Researcher: The target is a transcriptional regulator, or possibly one domain of it: MLSEKGKYASATENRRFVWAEIVWPLILEINDVAFSLEQYQKKRDEVCEKTNTKIGITSRGLVSLMQKGIIRKEDHLYSIHYRLIPYMRLKAECDYATAIHEVQFK

The starting binder is a nanobody: QWQLVESGGGLVQAGGSLRLSCTASGFDSSSYAMGWYRQTAGNEREWVALISSDGNTVYADSVEGRFTISRDNAKNTVYLQMNSLKPEDTAVYYCAALRFDVNDLVLYDYWGQGTPVTVSS

A model of the two together, with the target as the first chain:
Amino acid sequence: MLSEKGKYASATENRRFVWAEIVWPLILEINDVAFSLEQYQKKRDEVCEKTNTKIGITSRGLVSLMQKGIIRKEDHLYSIHYRLIPYMRLKAECDYATAIHEVQFK
Amino acid sequence: QWQLVESGGGLVQAGGSLRLSCTASGFDSSSYAMGWYRQTAGNEREWVALISSDGNTVYADSVEGRFTISRDNAKNTVYLQMNSLKPEDTAVYYCAALRFDVNDLVLYDYWGQGTPVTVSS
């Protein structure tokens, strides 16, 4: 959730937006815990256009995720930190179960 | 002061079994996910198994079907039953208590000192 007035969002708000709207959906799309900068930038641009969000608001979100130890960078790849892999598997299973449940209740 | 103490490691022949234990002190582990990770020399720690605070379990592909994680909250203890052990399972095994705050995207983690496991051919 970003500020209504378009002011600079806090580091926490940027981190939450980038995680929820860009990084996690990207991981699910590619079915992998690692992604390239190019993959991130393409997804970021798509999301920002769709949500009418200025790209500058996302600029510190990926850095903030790395500073918090959620994402690590090695060479040209960004990946989920090994401490969190089981959480990501459990969350992916939960999101899949939710999607199946929603289809059943249409 | 919080502490996680692993035990049960040792030397075992391939095909054998070991049961690792990890007891928490100084905090209540029941609200944490508890996990086992392992590390070989020169490599990064890798995840082995996790049991959530709700009792859900998940395993790395390399150990699924052979290892079983369980917890006894009354004893503040988590277990790893390792069956059908292979030389590739040789590592230092670490217990971890983990809580991931999804709102702020912060991971709180506590680690034990590790217990070595050697599986001989």

Where does it sit?

Modeller: On a mostly helical site. Its framework and CDR2 meet the target's Y82 to L90 stretch, while CDR3 also reaches target R15, R16, W19 and I70. Structures and binding effects alike are computed here, not measured. Numbering is sequential along each chain, with no antibody scheme.

Researcher: In the binder's CDR3, F100 rests against target I70, L84 and Y87. What does F100->R do?

Modeller: It is predicted to impair binding severely, leaving no reliable pose. This hydrophobic patch probably cannot accommodate a charge, which would lose its surrounding water without gaining a partner.

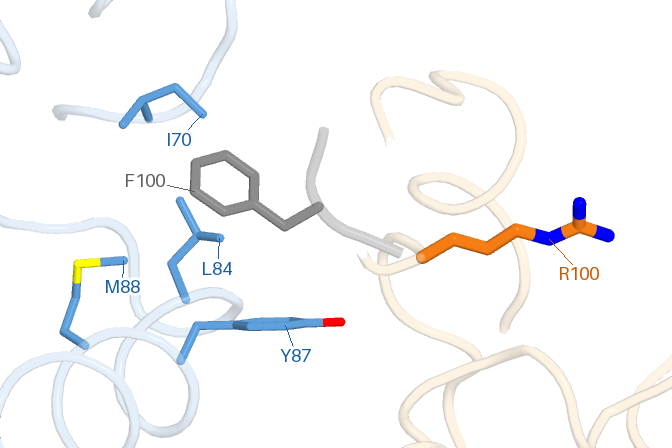
F100->R overlaid on the earlier pose, with the old side chain gray, the new one orange and target I70, L84, Y87 and M88 blue. Here and below, any dashes link polar atoms that lie close in one sampled model; the text goes by what most predictions agree on, which may be fewer bonds.

Researcher: CDR3's L105 touches target R15, R16 and W19. And L105->M?

Modeller: Predicted affinity is essentially unchanged, so leucine stays. Methionine keeps those contacts and adds target L65, apparently an equivalent nonpolar fit.

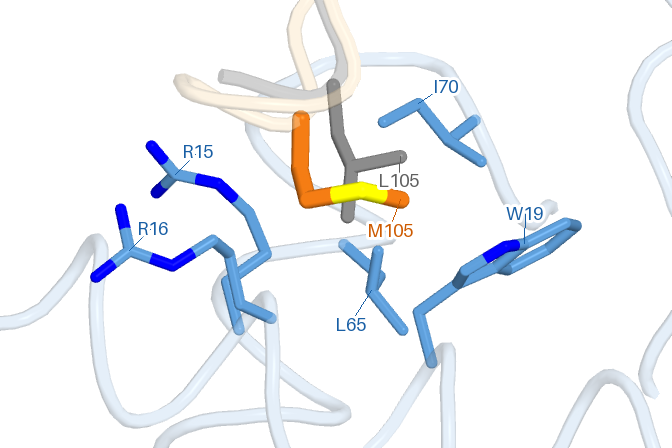
L105->M among target R15, R16, W19, L65 and I70.

Researcher: What about R99->T, where the CDR3 arginine only grazes target Y87?

Modeller: That design ranks far worse than the start and cannot be placed confidently. The contacts don't explain this; arginine may support the loop's shape.

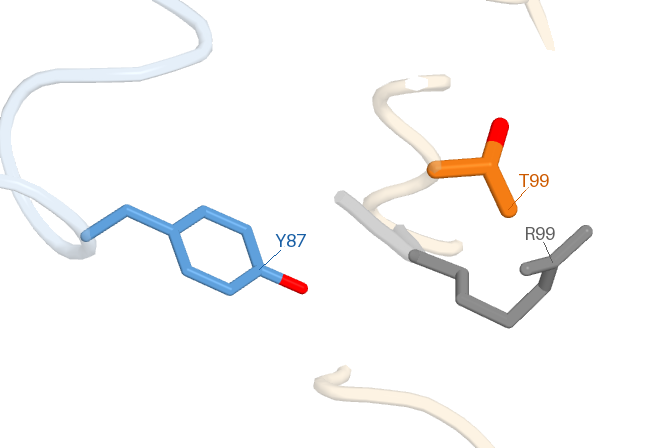
R99->T overlaid on the earlier pose, near target Y87.

Researcher: Suppose the leucine beside target R15, R16 and W19 becomes aromatic, with L105->W?

Modeller: Predicted affinity decreases sharply, and the pose is uncertain. Since flexible methionine is tolerated, the rigid indole is probably too bulky.

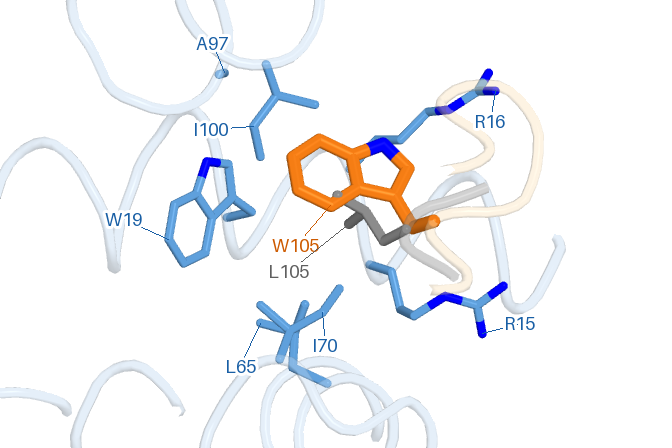
L105->W with target R15, R16, W19, L65 and I70.

Researcher: Its neighbour D104 makes a backbone hydrogen bond to target R15. What happens with D104->K?

Modeller: The replacement is expected to reduce affinity greatly, and no trustworthy pose remains. Reversing the charge likely sets up repulsion with target R15 and R16.

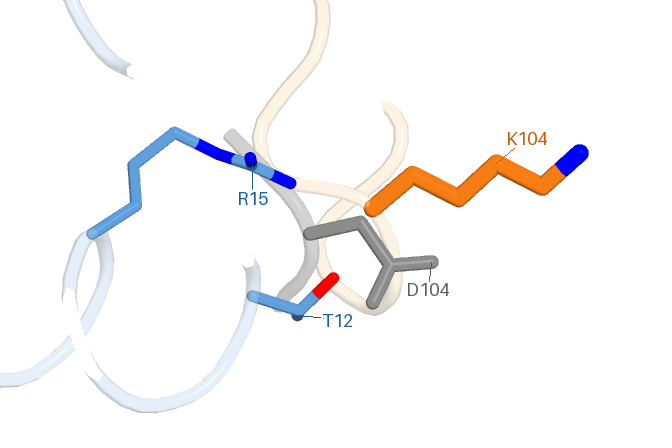
D104->K overlaid on the earlier pose, near target T12 and R15.

Researcher: CDR3's L98 contacts target Y87 and hydrogen-bonds to it through the backbone. How does L98->F fare?

Modeller: It ranks far worse. No dependable pose emerges, perhaps because the ring crowds the base of the loop.

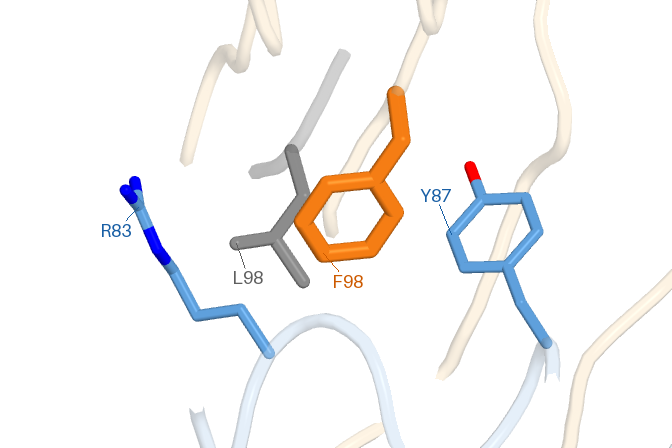
L98->F beside target R83 and Y87.

Researcher: Further along CDR3, L107 lies against target R83 and L84. What does L107->W give?

Modeller: Predicted affinity decreases. Tryptophan keeps both contacts and reaches target Y87. Elsewhere, binder A33 and L50 also meet Y87 and L50 meets target L90, while binder E44 leaves target Y82. The larger ring may shift the whole binder, so extra contacts need not mean a better fit.

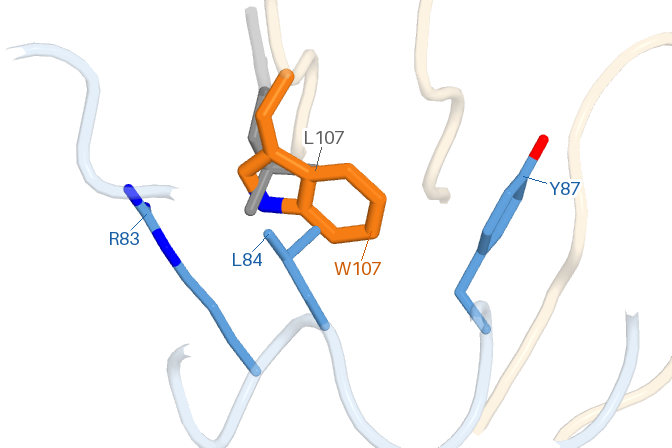
L107->W with target R83, L84 and Y87.

Researcher: And L107->E, at that same spot against target R83 and L84?

Modeller: That is predicted to impair binding heavily, with the binder's placement left uncertain. Although an arginine is close, the position seems to need nonpolar contact with L84 and the hydrocarbon stem of R83.

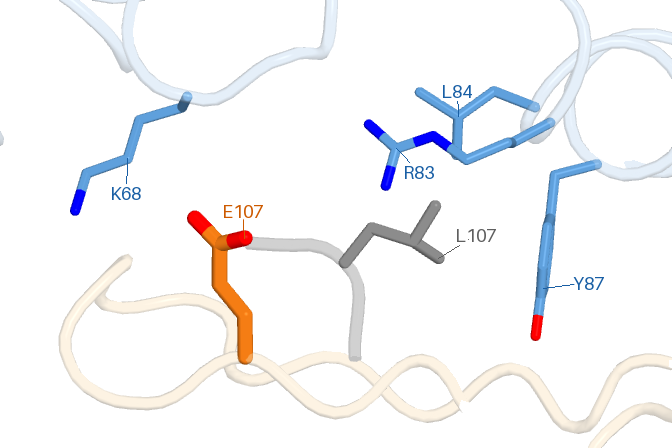
L107->E overlaid on the earlier pose, near target K68, R83, L84 and Y87.

Researcher: L105 touches two target arginines, R15 and R16, as well as W19. What about L105->E?

Modeller: Predicted affinity falls steeply, and there is no convincing pose. A carboxylate would probably end up partly buried beside W19, at a cost the arginines do not repay.

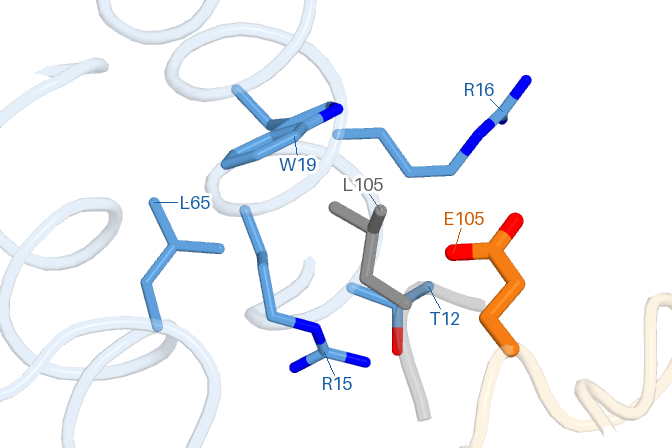
L105->E overlaid on the earlier pose, among target T12, R15, R16, W19 and L65.

Researcher: How does L105->P do in place of that leucine on target R15, R16 and W19?

Modeller: It is predicted to improve binding, and this becomes the best design so far. Proline retains all three contacts, adds target I70 and makes a backbone hydrogen bond to R15. Binder F100 now touches W19 too, and binder A33 and L50 meet target Y87. Proline is compact and nonpolar, and its ring restricts the backbone, which may hold the loop in a shape that suits the site.

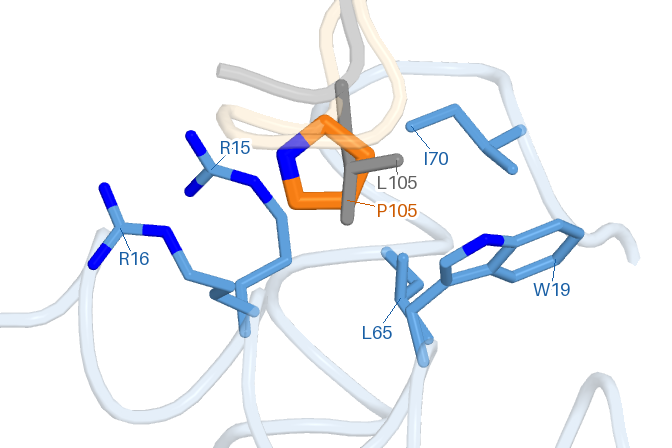
L105->P among target R15, R16, W19, L65 and I70.

Researcher: With P105 carried forward, what does S52->N do? That CDR2 serine scarcely reaches target L90.

Modeller: Predicted affinity increases, so the best design so far now carries N52 and P105. Asparagine rests on L90, while binder N56 gains contact with target C94 and binder Y37 with target P86. The slightly longer side chain probably closes a gap at this edge of the interface.

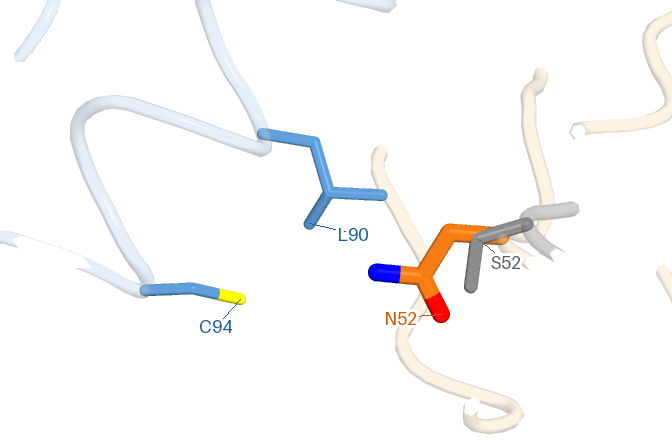
S52->N near target L90 and C94.

Researcher: In that design, D104 has both a backbone hydrogen bond and a salt bridge to target R15. What about D104->P?

Modeller: It ranks worse. Proline touches target T12 but loses both links to R15. Binder N103 and P105 gain contacts with target R16 and L65 respectively, and binder Y37 leaves target P86. Taken with the lysine result, this suggests that the negative charge matters here.

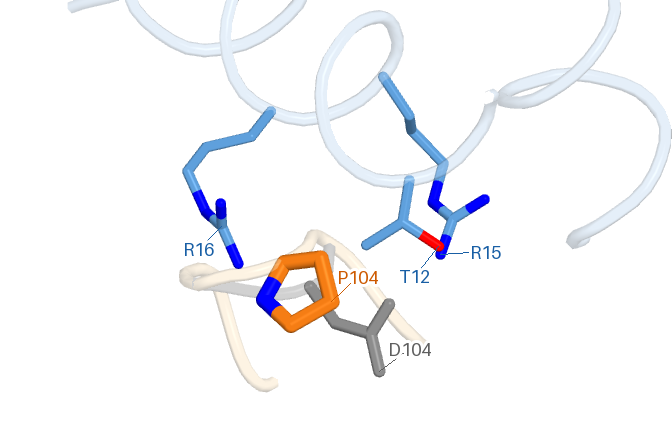
D104->P with target T12, R15 and R16.

Researcher: L107 still sits on target R83 and L84. How does L107->E fare with N52 and P105 present?

Modeller: Again it is expected to reduce affinity drastically, without a reliable pose. The same result in both backgrounds points to a need for a nonpolar side chain.

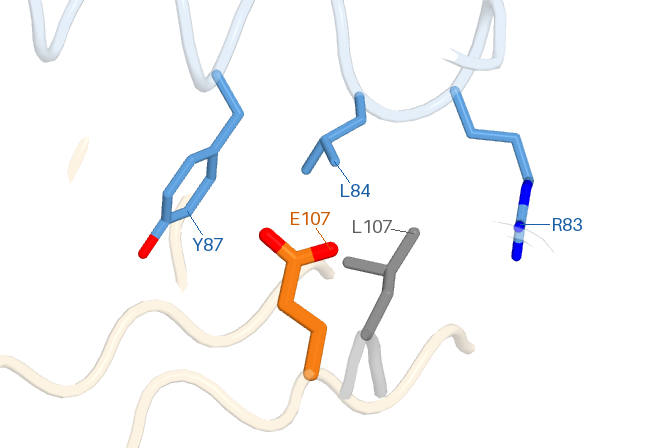
L107->E overlaid on the earlier pose, beside target R83, L84 and Y87.

Researcher: L98 now only brushes target R83 and Y87. What comes of L98->W?

Modeller: The design ranks far below the best design so far, and its pose is unresolved. Such light contacts don't account for that, but both aromatic replacements fare badly, so space at the base of CDR3 is probably limited.

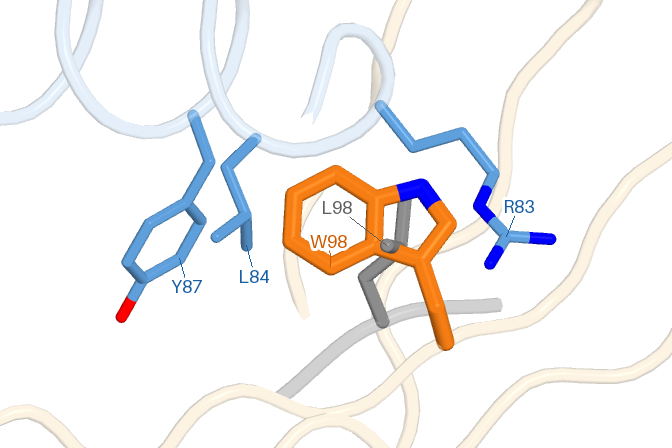
L98->W near target R83, L84 and Y87.

Researcher: In CDR1, A33 touches target Y87. And A33->P?

Modeller: Predicted affinity decreases greatly, and the binder finds no clear placement. Proline removes a backbone hydrogen-bond donor, which may distort the strand leading out of CDR1.

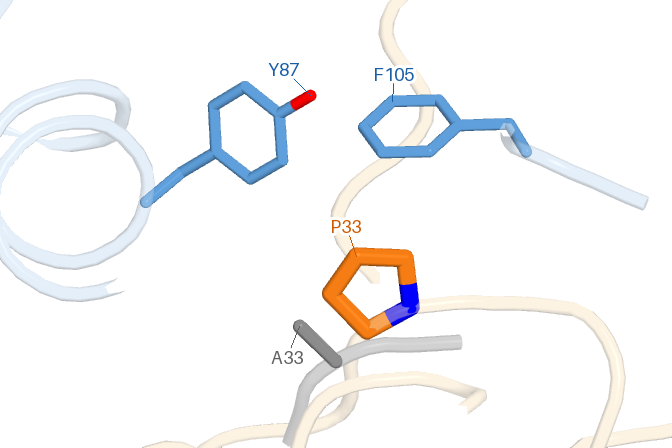
A33->P with the target's Y87 and F105.

Researcher: F100 is now surrounded by target W19, I70, L84, Y87 and M88. What does F100->M do?

Modeller: It is predicted to impair binding. Methionine keeps all of these except M88 and adds a backbone hydrogen bond to Y87. Binder P105 gains target L65, but binder Y37 loses target P86 and binder D109 no longer packs against target R83. A flexible nonpolar chain seems more acceptable than arginine, yet probably fills the patch less well than the flat ring.

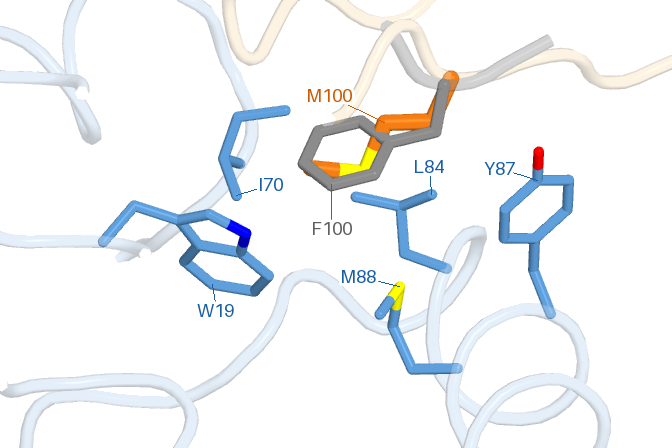
F100->M among target W19, I70, L84, Y87 and M88.

Researcher: CDR3's D109 lies against target R83 and forms a salt bridge with it. What about D109->Q?

Modeller: That replacement is expected to reduce affinity sharply. Glutamine still hydrogen-bonds to R83, but the charge pairing is gone. In the binder's framework, Y37 and E44 lose contact with target Y82, and Y37 with target P86. The salt bridge may therefore help to anchor this whole side of the interface.

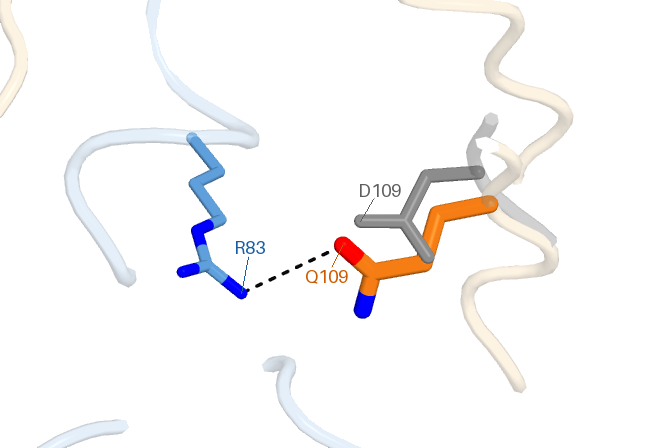
D109->Q beside target R83.

Researcher: V106, also in CDR3, makes only glancing contact with target R15, K68 and I70. How does V106->T rank?

Modeller: Far worse, with no pose that can be trusted. The contacts offer little explanation. Threonine is nearly the same shape as valine, so its hydroxyl may disturb nonpolar packing that supports the loop.

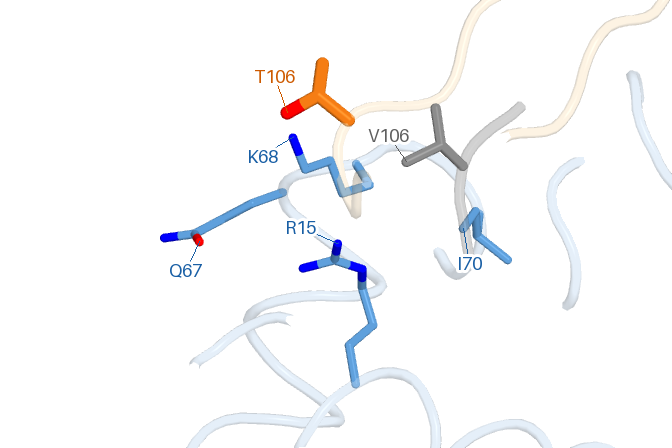
V106->T overlaid on the earlier pose, near target R15, Q67, K68 and I70.

Researcher: Which design is best overall?

Modeller: The one combining L105->P and S52->N. It ranks far better than the start, and its interface is predicted with confidence. Its sequence is: QWQLVESGGGLVQAGGSLRLSCTASGFDSSSYAMGWYRQTAGNEREWVALINSDGNTVYADSVEGRFTISRDNAKNTVYLQMNSLKPEDTAVYYCAALRFDVNDPVLYDYWGQGTPVTVSS

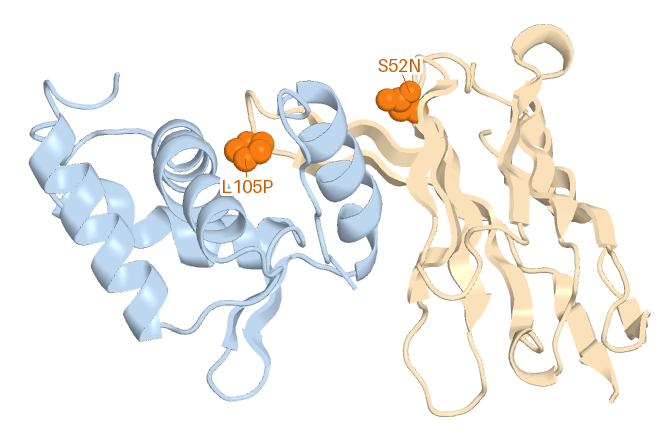
The whole final complex, target pale blue and binder pale orange, with the side chains from S52->N and L105->P as orange spheres.

Researcher: So what does this target want from a binder?

Modeller: The predictions favor a closely fitted nonpolar centre in CDR3. That means an aromatic F100 in the patch formed by target W19, I70, L84, Y87 and M88, a compact P105 against target R15, R16 and W19, and a medium-sized L107 on target R83 and L84. Around it they favor acidic side chains facing arginines, with binder D104 paired to target R15 and binder D109 to target R83. In CDR2, asparagine at 52 suits target L90 better than serine does.

The framework adds modelled contacts that no replacement probes directly. Binder Y37, W47 and W111 lie along the target's Y82 to R89 stretch, and binder E44 and D61 pair with target R72 and R89.

In the binder, the predictions argue against arginine at 100, glutamate at 105 or 107, large aromatic rings at 98, 105 or 107, and loss of the negative charge at 104 or 109. Proline is favored at 105 but not at 33 or 104. They also favor keeping L98, R99 and V106, which hardly touch the target but may maintain the shape of CDR3.